# A nanobody against RNA polymerase subunit Rpo11

The target was DNA-directed RNA polymerase subunit Rpo11 from Methanosarcinales.

Target sequence: MELNILSKTDKELEVEFKGETHTLLNMLRANLVADERVEIVYYDMKHVSISDPILFIKTDGTDPIQVLRDAASTLVSECEEFTEVFSKAVNA

Starting nanobody, numbered sequentially along the chain: QVQLVESGGGLVRTGGSLRLSCAASGSTSKYYVFKWYRQAPGLQREWIATILKSGKPYYASSVEGRFTGSRENEETVYLYLNNLEPEDTAVYYCEVDDALTQGSYWGQGTQVTVSS

Computed backbone of the complex, before any changes:
């Protein structure tokens, strides 16, 4: 996976996720939509018209890089929680 | 409510060029992502280009190298059609996603006809 920043301002970020599937982007989008600091999350859910996914974020003034990092960290935590819960279920 | 106006279609000979335009109005957000589609008679609608808010264009492989998308401003994009072939004959549609409202809007289309 390679990230290409297409544009960045104090509030806006547009990033291309080269060599990545839409699955990762859907999960990141779900966390960003829930984030109160995020005003706009755009990711084309209707068509797979672009071979490399593009994510656009506009924030309330919080650094959009930090917002994206936080979304990624939340996703990691969700995966860790699944692993723990699943291990307990299999060993119960 | 967003309204789209497409223009620039017409009749051109093989090897010719056209410039299509698409203008959006009716929203103050102007967080638009523009897409170009085409539909030949009896065929399914085909995605051909996406033009991001930044102006970065992406193309379907069928038109890459011959078509060029550009963004004049937040509300207006162009599609330059070069080296046209009869197979490019279709109604060309503009669609916009408004990233602020999550809405999707379509134009009525502009006819492109390429004669041999």
């Amino acid at each position: 996976m390679e990230l290409n920043i297409l544009s960045k301002t104090d509030k806006e970020l547009e990033v291309e996720f080269k060599g990545e599937t839409h699955t990762l982007l859907n999960m990141l989008r779900a966390n960003l939509v829930a984030d109160e600091r995020v005003e706009i999350v755009y990711y084309d859910m209707k068509h797979v018209s672009i071979s490399d996914p593009i994510l656009f974020i506009k924030t309330d003034g919080t650094d959009p890089i930090q917002v994206l990092r936080d979304a990624a960290s939340t996703l990691v935590s969700e995966c860790e929680e699944f692993t723990e819960v699943f291990s307990k279920a299999v060993n119960a | 409510q967003v309204q789209l106006v497409e223009s620039g279609g017409g009749l051109v000979r093989t090897g010719g060029s056209l410039r299509l335009s698409c203008a959006a109005s009716g929203s103050t957000s102007k967080y638009y992502v523009f897409k170009w589609y085409r539909q030949a008679p009896g065929l399914q609608r085909e995605w051909i280009a996406t033009i991001l808010k930044s102006g970065k264009p992406y193309y379907a492989s069928s038109v890459e190298g011959r078509f060029t998308g550009s963004r004049e401003n937040e509300e207006t994009v162009y599609l330059y059609l070069n080296n046209l072939e009869p197979e490019d004959t279709a109604v060309y549609y503009c669609e916009v996603d408004d990233a602020l409202t999550q809405g999707s809007y379509w134009g009525q289309g502009t006819q492109v006809t390429v004669s041999s």

All structures and binding outcomes described here were predicted by computation, and none was measured in an experiment.

## 1. Positions 50, 53 and 54

The first design changed three residues in the nanobody's CDR2 loop: threonine 50 to phenylalanine, lysine 53 to tyrosine and serine 54 to arginine. It was a far poorer predicted binder than the starting sequence, which remained the incumbent.

Thr50 had rested against the target's Ile50, while Lys53 formed a salt bridge with target Glu12 and lay on target Phe56. Ser54 hydrogen-bonded to target Glu14. The mutations added bulk at all three sites and removed the charge facing Glu12. No reliable complex emerged, and the loss could not be assigned to any one of them.

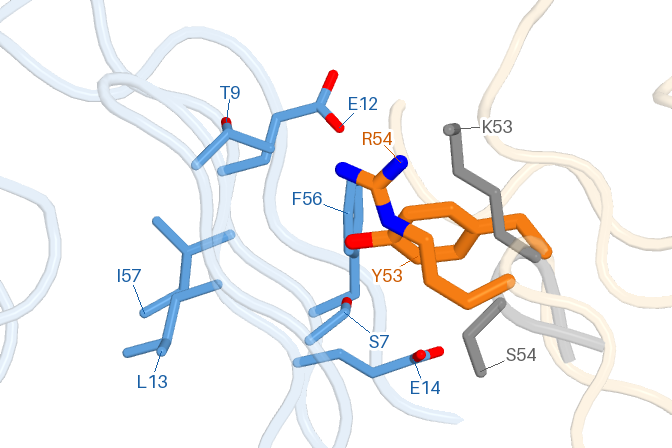
Lysine 53 to tyrosine and serine 54 to arginine, overlaid on the incumbent's pose near target Glu12, Glu14 and Phe56, with old side chains gray, new ones orange and target residues blue. Only one of the repeated predictions is pictured each time, with dashes for its possible hydrogen bonds; only those that persist from model to model count as bonds in the text.

## 2. Position 100

Changing leucine 100 to lysine in CDR3 made the nanobody much less likely to bind, by the model. Leu100 had made a hydrophobic contact with the target's Ile40, and the mutant could not be placed with confidence. Lysine can also offer a hydrocarbon chain to such a neighbor, so the contact alone did not explain the size of the loss. The mutation was set aside.

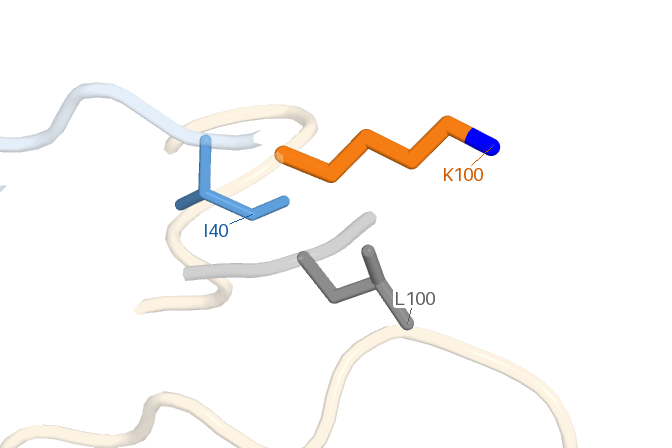
Leucine 100 to lysine, beside target Ile40.

## 3. Positions 31, 58 and 95

This design combined tyrosine 31 to phenylalanine in CDR1, tyrosine 58 to valine in CDR2 and glutamate 95 to glutamine in CDR3. It was expected to be a much weaker binder and was dropped.

Tyr31 had hydrogen-bonded to the target's Glu12 and Lys58 while its ring lay against Ile40, Phe56 and Lys58. The nanobody's Tyr58 likewise bonded to target Glu16 and covered target Ile50 and Ile54. Glu95 only grazed target Lys46. The mutant had no dependable binding geometry, plausibly because two hydroxyl groups and a ring were lost together.

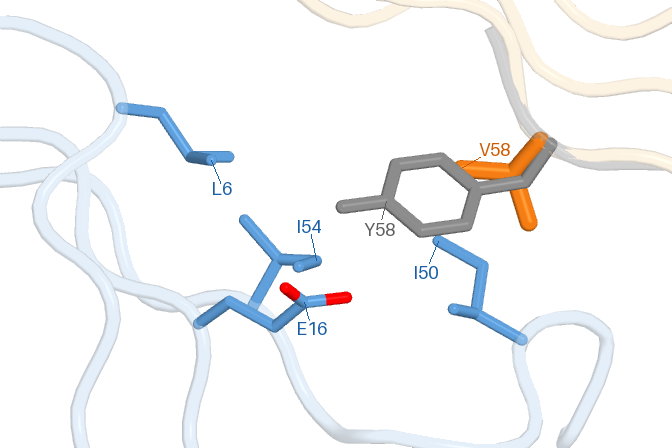
Tyrosine 58 to valine, overlaid on the incumbent's pose near target Glu16, Ile50 and Ile54.

## 4. Position 97

Aspartate 97 to isoleucine, in CDR3, gave a far poorer predicted binder. Asp97 had mixed surroundings: it packed against and hydrogen-bonded to the target's Tyr42 and paired with its Lys46, but also sat near the like charge of target Asp44. Isoleucine removed the repulsion along with both polar attractions. In the starting sequence that trade was apparently unfavorable, and no convincing complex formed. The incumbent stood.

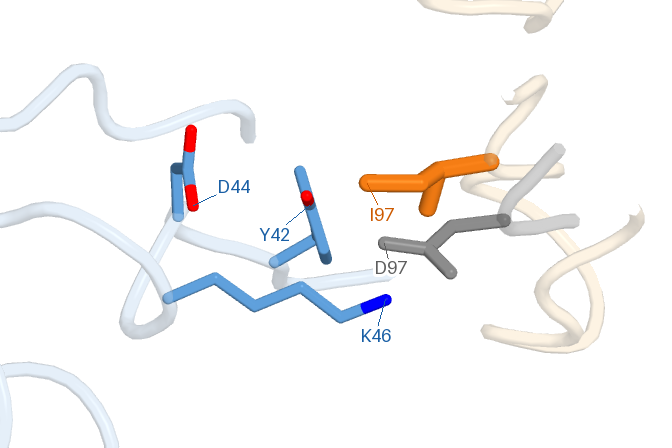
Aspartate 97 to isoleucine, with target Tyr42, Asp44 and Lys46.

## 5. Position 54

With serine 54 mutated to tyrosine, the nanobody was much less likely to bind, by the model. The short serine had held its hydroxyl against the target's Glu14. Tyrosine carries that group at the far end of a ring, probably too far out for the same bond, although the placement was too uncertain to confirm this. Serine was retained.

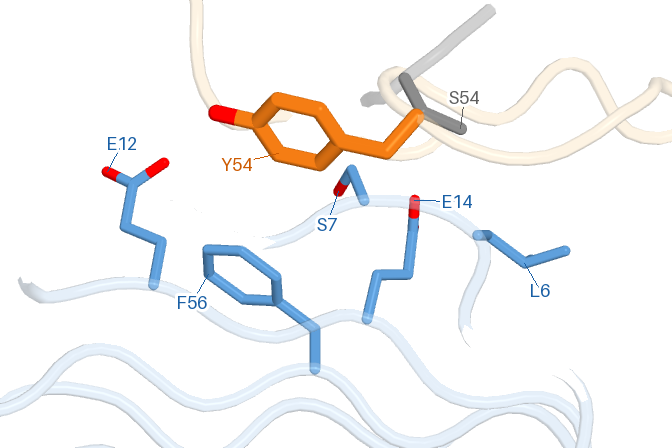
Serine 54 to tyrosine, overlaid on the incumbent's pose near target Leu6, Glu12 and Glu14.

## 6. Position 97

Aspartate 97 to glutamate was expected to make a far weaker binder. The mutation kept the negative charge and lengthened the side chain by one carbon. That may have disturbed the bonds to target Tyr42 and Lys46 without relieving the repulsion from target Asp44, but no trustworthy structure was available to show it. The design was discarded.

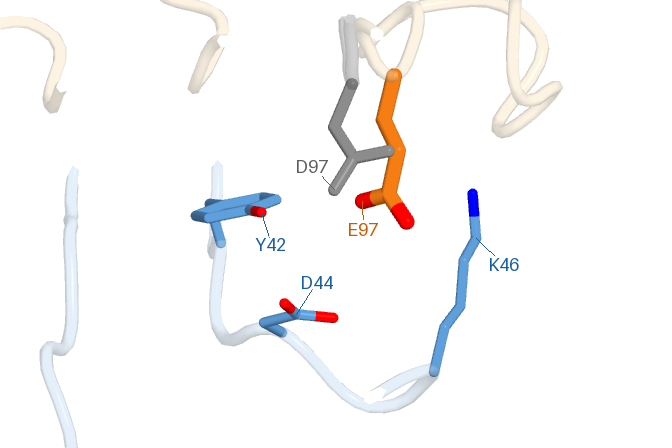
Aspartate 97 to glutamate, overlaid on the incumbent's pose beside target Tyr42, Asp44 and Lys46.

## 7. Positions 31, 33 and 97

Tyrosine 31 to phenylalanine and valine 33 to isoleucine in CDR1 were joined by aspartate 97 to glycine. The result was a much poorer predicted binder, and the incumbent was unchanged.

Phenylalanine lacked the hydroxyl that had engaged target Glu12 and Lys58, and glycine had no side chain for target Tyr42 or Lys46. Val33 had also leaned on Tyr42. With no settled complex and so many polar contacts removed, little could be learned about the extra carbon at position 33.

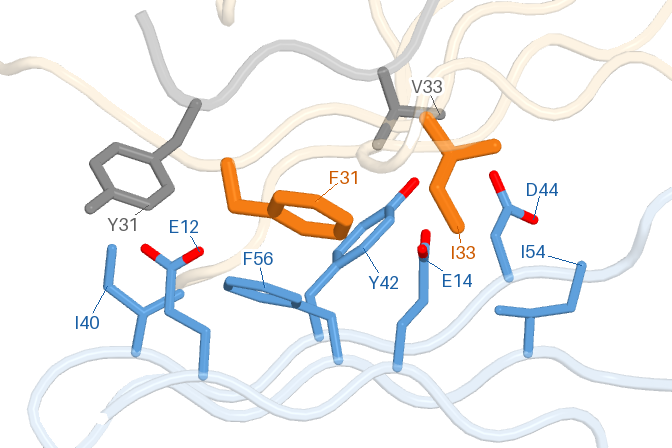
Tyrosine 31 to phenylalanine and valine 33 to isoleucine, near target Glu12, Ile40, Tyr42 and Phe56.

## 8. Positions 52, 53 and 97

The mutations were leucine 52 to tyrosine and lysine 53 to isoleucine in CDR2, with aspartate 97 to isoleucine. This design was expected to be a far stronger binder and became the incumbent.

Leu52 had touched the target's Glu14 and Ile54. Tyr52 kept the contact with Ile54 and reached target Asp44, packing against it and forming a hydrogen bond. Ile53 gave up the salt bridge to target Glu12 but stayed on target Phe56, and its backbone bonded to Glu14. Ile97 kept only the packing against target Tyr42.

Neighboring contacts shifted too. The nanobody's framework Trp47 moved from target Ser49 to His47, and Ser54 gained target Leu6. Thr50 left target Ile50, and Tyr31 lost its hydrogen bond to target Lys58.

Since Ile97 had been harmful alone, its effect evidently depended on context. One reading is that Asp44 gained a hydrogen-bond donor just as it lost a repelling neighbor, though neither CDR2 mutation was isolated.

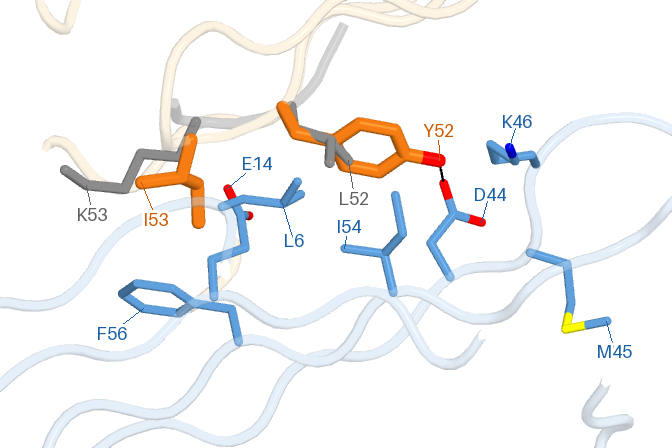
Leucine 52 to tyrosine and lysine 53 to isoleucine, with target Glu14, Asp44, Ile54 and Phe56.

## 9. Positions 31, 58 and 102

Tyrosine 31 to leucine, tyrosine 58 to lysine and, in CDR3, glutamine 102 to phenylalanine together left the nanobody far less likely to bind, by the model.

In the incumbent, Tyr31 bonded to target Glu12 and Tyr58 to target Glu16, each amid broad ring contacts. Gln102 bonded to the backbone of target Val41 and rested on Tyr42. A lysine might have paired with Glu16, but no credible complex appeared. Removing both rings was a plausible cause, and none of the mutations was kept.

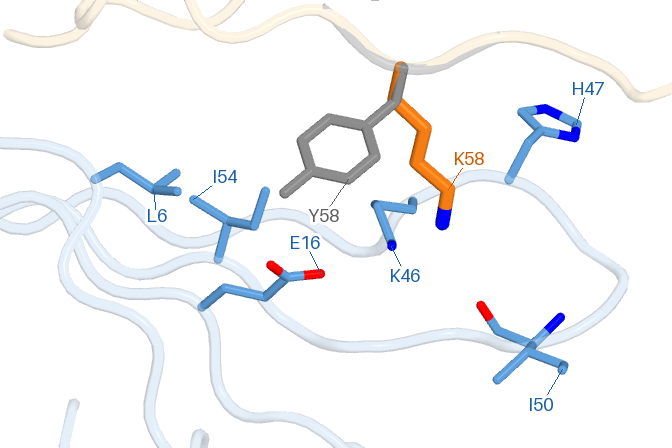
Tyrosine 58 to lysine, overlaid on the incumbent's pose near target Glu16, Lys46 and Ile54.

## 10. Position 54

Serine 54 to phenylalanine produced a much poorer predicted binder. Ser54 had been touching the target's Leu6 and bonding to its Glu14 through both backbone and side chain. Phenylalanine offered no hydroxyl, and the mutant found no reliable position. As with arginine and tyrosine, the site seemed to lack room for a large side chain, and serine stayed.

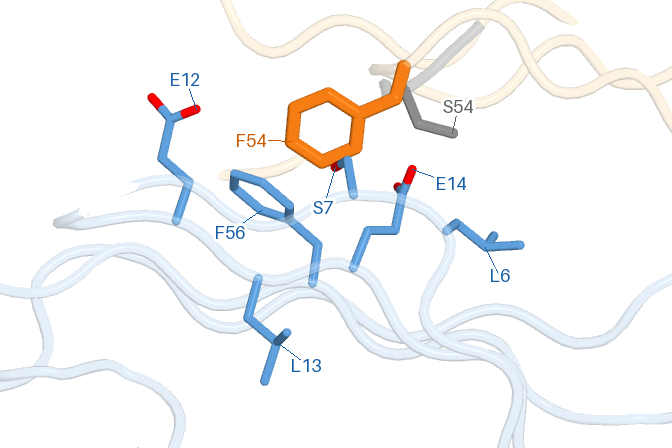
Serine 54 to phenylalanine, overlaid on the incumbent's pose near target Leu6 and Glu14.

## 11. Positions 98, 100 and 102

Three mutations fell in CDR3: aspartate 98 to glutamate, leucine 100 to lysine and glutamine 102 to glycine. The design was more likely to bind, by the model, and replaced the incumbent.

Neither residue at position 98 made a persistent contact. Lys100 lay against target Ile40 as leucine had, while Gly102 gave up the glutamine's contacts with target Val41 and Tyr42. These changes did not account for the gain, though glycine may have let the loop settle differently. Lys100, damaging in the starting sequence, was tolerated in this setting.

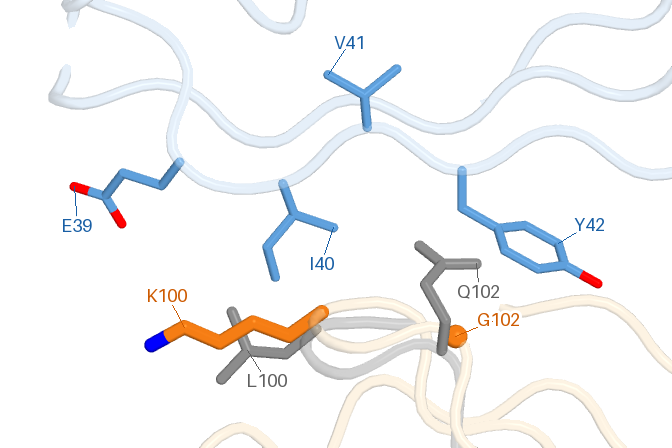
Leucine 100 to lysine and glutamine 102 to glycine, beside target Ile40, Val41 and Tyr42.

## 12. Positions 31, 59 and 100

A design carrying tyrosine 31 to aspartate, tyrosine 59 to phenylalanine in CDR2 and lysine 100 to arginine was expected to be a much weaker binder. It was not carried forward.

Tyr59 had no lasting contact, and Lys100 had touched target Ile40. Aspartate at position 31 removed the ring from target Ile40, Phe56 and Lys58 and put a negative charge where Tyr31 had bonded to target Glu12. That made it the likeliest cause, although the complex was too uncertain to inspect.

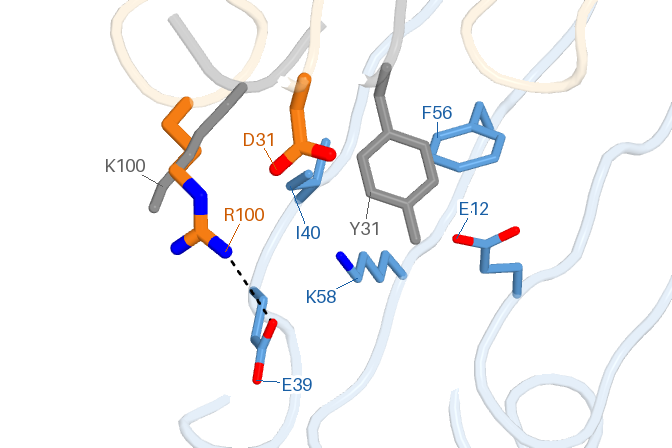
Tyrosine 31 to aspartate and lysine 100 to arginine, near target Glu12, Ile40, Phe56 and Lys58.

## 13. Position 28

After threonine 28 to aspartate in CDR1, the nanobody was about as likely to bind as before, by the model. Neither side chain engaged the target consistently, so the new charge presumably had little to act on. The incumbent kept its threonine.

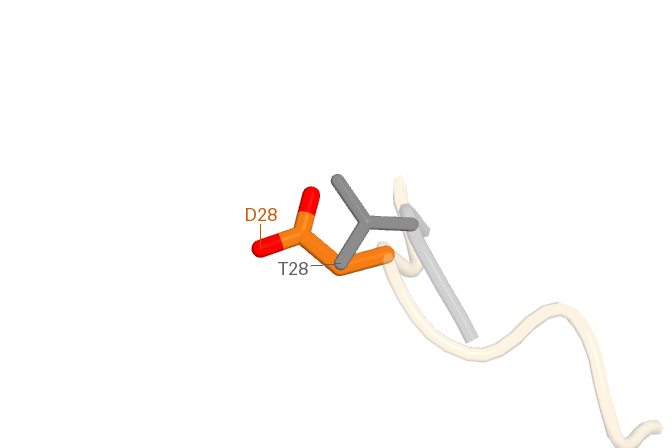
Threonine 28 to aspartate, with no target residue close enough to be drawn.

## 14. Position 33

Valine 33 to leucine yielded a better predicted binder, which became the incumbent. Valine had reached only the target's Tyr42, whereas the longer leucine touched both Tyr42 and Asp44. The gain belonged to this mutation alone and probably came from fuller packing beside the target strand bearing those residues.

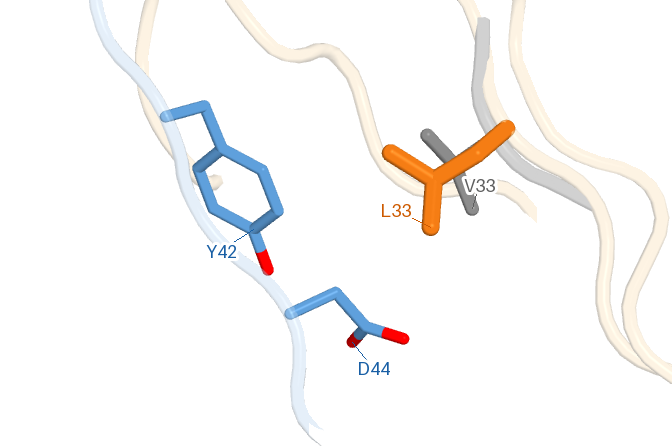
Valine 33 to leucine, with target Tyr42 and Asp44.

## 15. Positions 52, 97 and 102

Tyrosine 52 to phenylalanine, isoleucine 97 to serine and glycine 102 to glutamine made a design that was far less likely to bind, by the model.

Phe52 still touched target Asp44 and Ile54 and added Met45 and Lys46, but could not hydrogen-bond to Asp44. Ser97 scarcely reached target Tyr42, although Gln102 now lay against it. Elsewhere in the nanobody, Leu33 lost both its contacts and Ser54 left target Leu6, while Thr50 gained a bond to the backbone of target Lys46. The new contacts apparently could not offset the loosening around Tyr42 and Asp44, and the incumbent held.

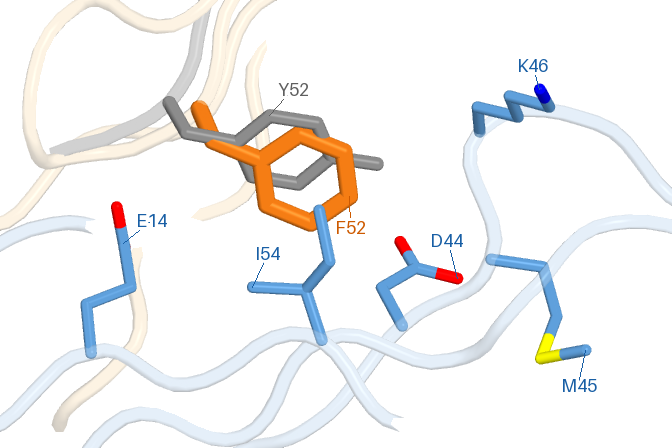
Tyrosine 52 to phenylalanine, near target Asp44, Met45, Lys46 and Ile54.

## 16. Positions 58, 99 and 102

This design paired tyrosine 58 to leucine with two CDR3 mutations, alanine 99 to leucine and glycine 102 to serine. It was a far poorer predicted binder and was rejected.

Leu58 touched only target Ser51, abandoning the tyrosine's hydrogen bond to target Glu16 and its packing on Glu16, Lys46 and Ile54. Leu99 kept alanine's contact with target Tyr42 and added Phe56, while Ser102 made no regular contact. The nanobody's Trp47 and Ile53 gained packing on target Ile50 and Glu14, respectively, and its Lys56 formed a salt bridge with Glu16. However, Leu33 and Tyr52 both lost target Asp44, suggesting that the interface had shifted away from a useful anchor.

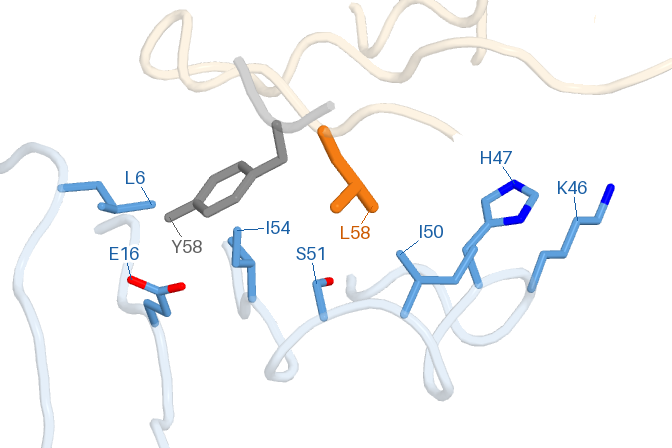
Tyrosine 58 to leucine, near target Glu16, Lys46, Ser51 and Ile54.

## What the predictions favor for Rpo11

The best nanobody was design 14, which also carried the mutations of designs 8 and 11. It had a confidently modelled interface and was expected to be a far stronger binder than the start.

Final sequence: QVQLVESGGGLVRTGGSLRLSCAASGSTSKYYLFKWYRQAPGLQREWIATIYISGKPYYASSVEGRFTGSRENEETVYLYLNNLEPEDTAVYYCEVIEAKTGGSYWGQGTQVTVSS

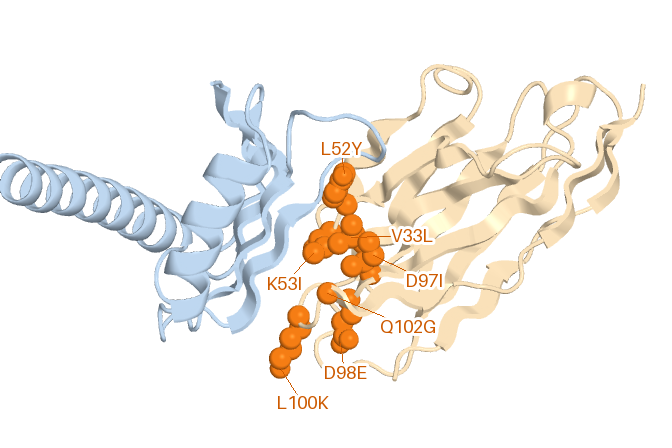
The whole final complex, with the target pale blue, the nanobody pale orange and the side chains that differ from the start as orange spheres.

The predictions favored a binder that covered the hydrophobic residues on the target's strands while offering hydroxyl groups to the acids among them. Tyrosines at nanobody positions 31, 52 and 58 did both, bonding to target Glu12, Asp44 and Glu16 and packing on Ile40, Phe56 and Ile54. Every design that replaced one of these tyrosines fared much worse, although always with other mutations present. Position 54 called for a small residue such as serine, able to bond to target Glu14.

Around target Tyr42 and Asp44, the favored arrangement was nonpolar packing from the nanobody's Leu33, Ile97 and Ala99, with a salt bridge from its Lys35 to Asp44. Ile53 covered target Phe56, and Lys100 covered target Ile40. The predictions argued against bulk at position 54, removal of the interface tyrosines and changes that drew Leu33 or Tyr52 away from Asp44. They also cautioned against moving Ile97 or Lys100 into another background, since each was strongly unfavorable on its own in the starting sequence.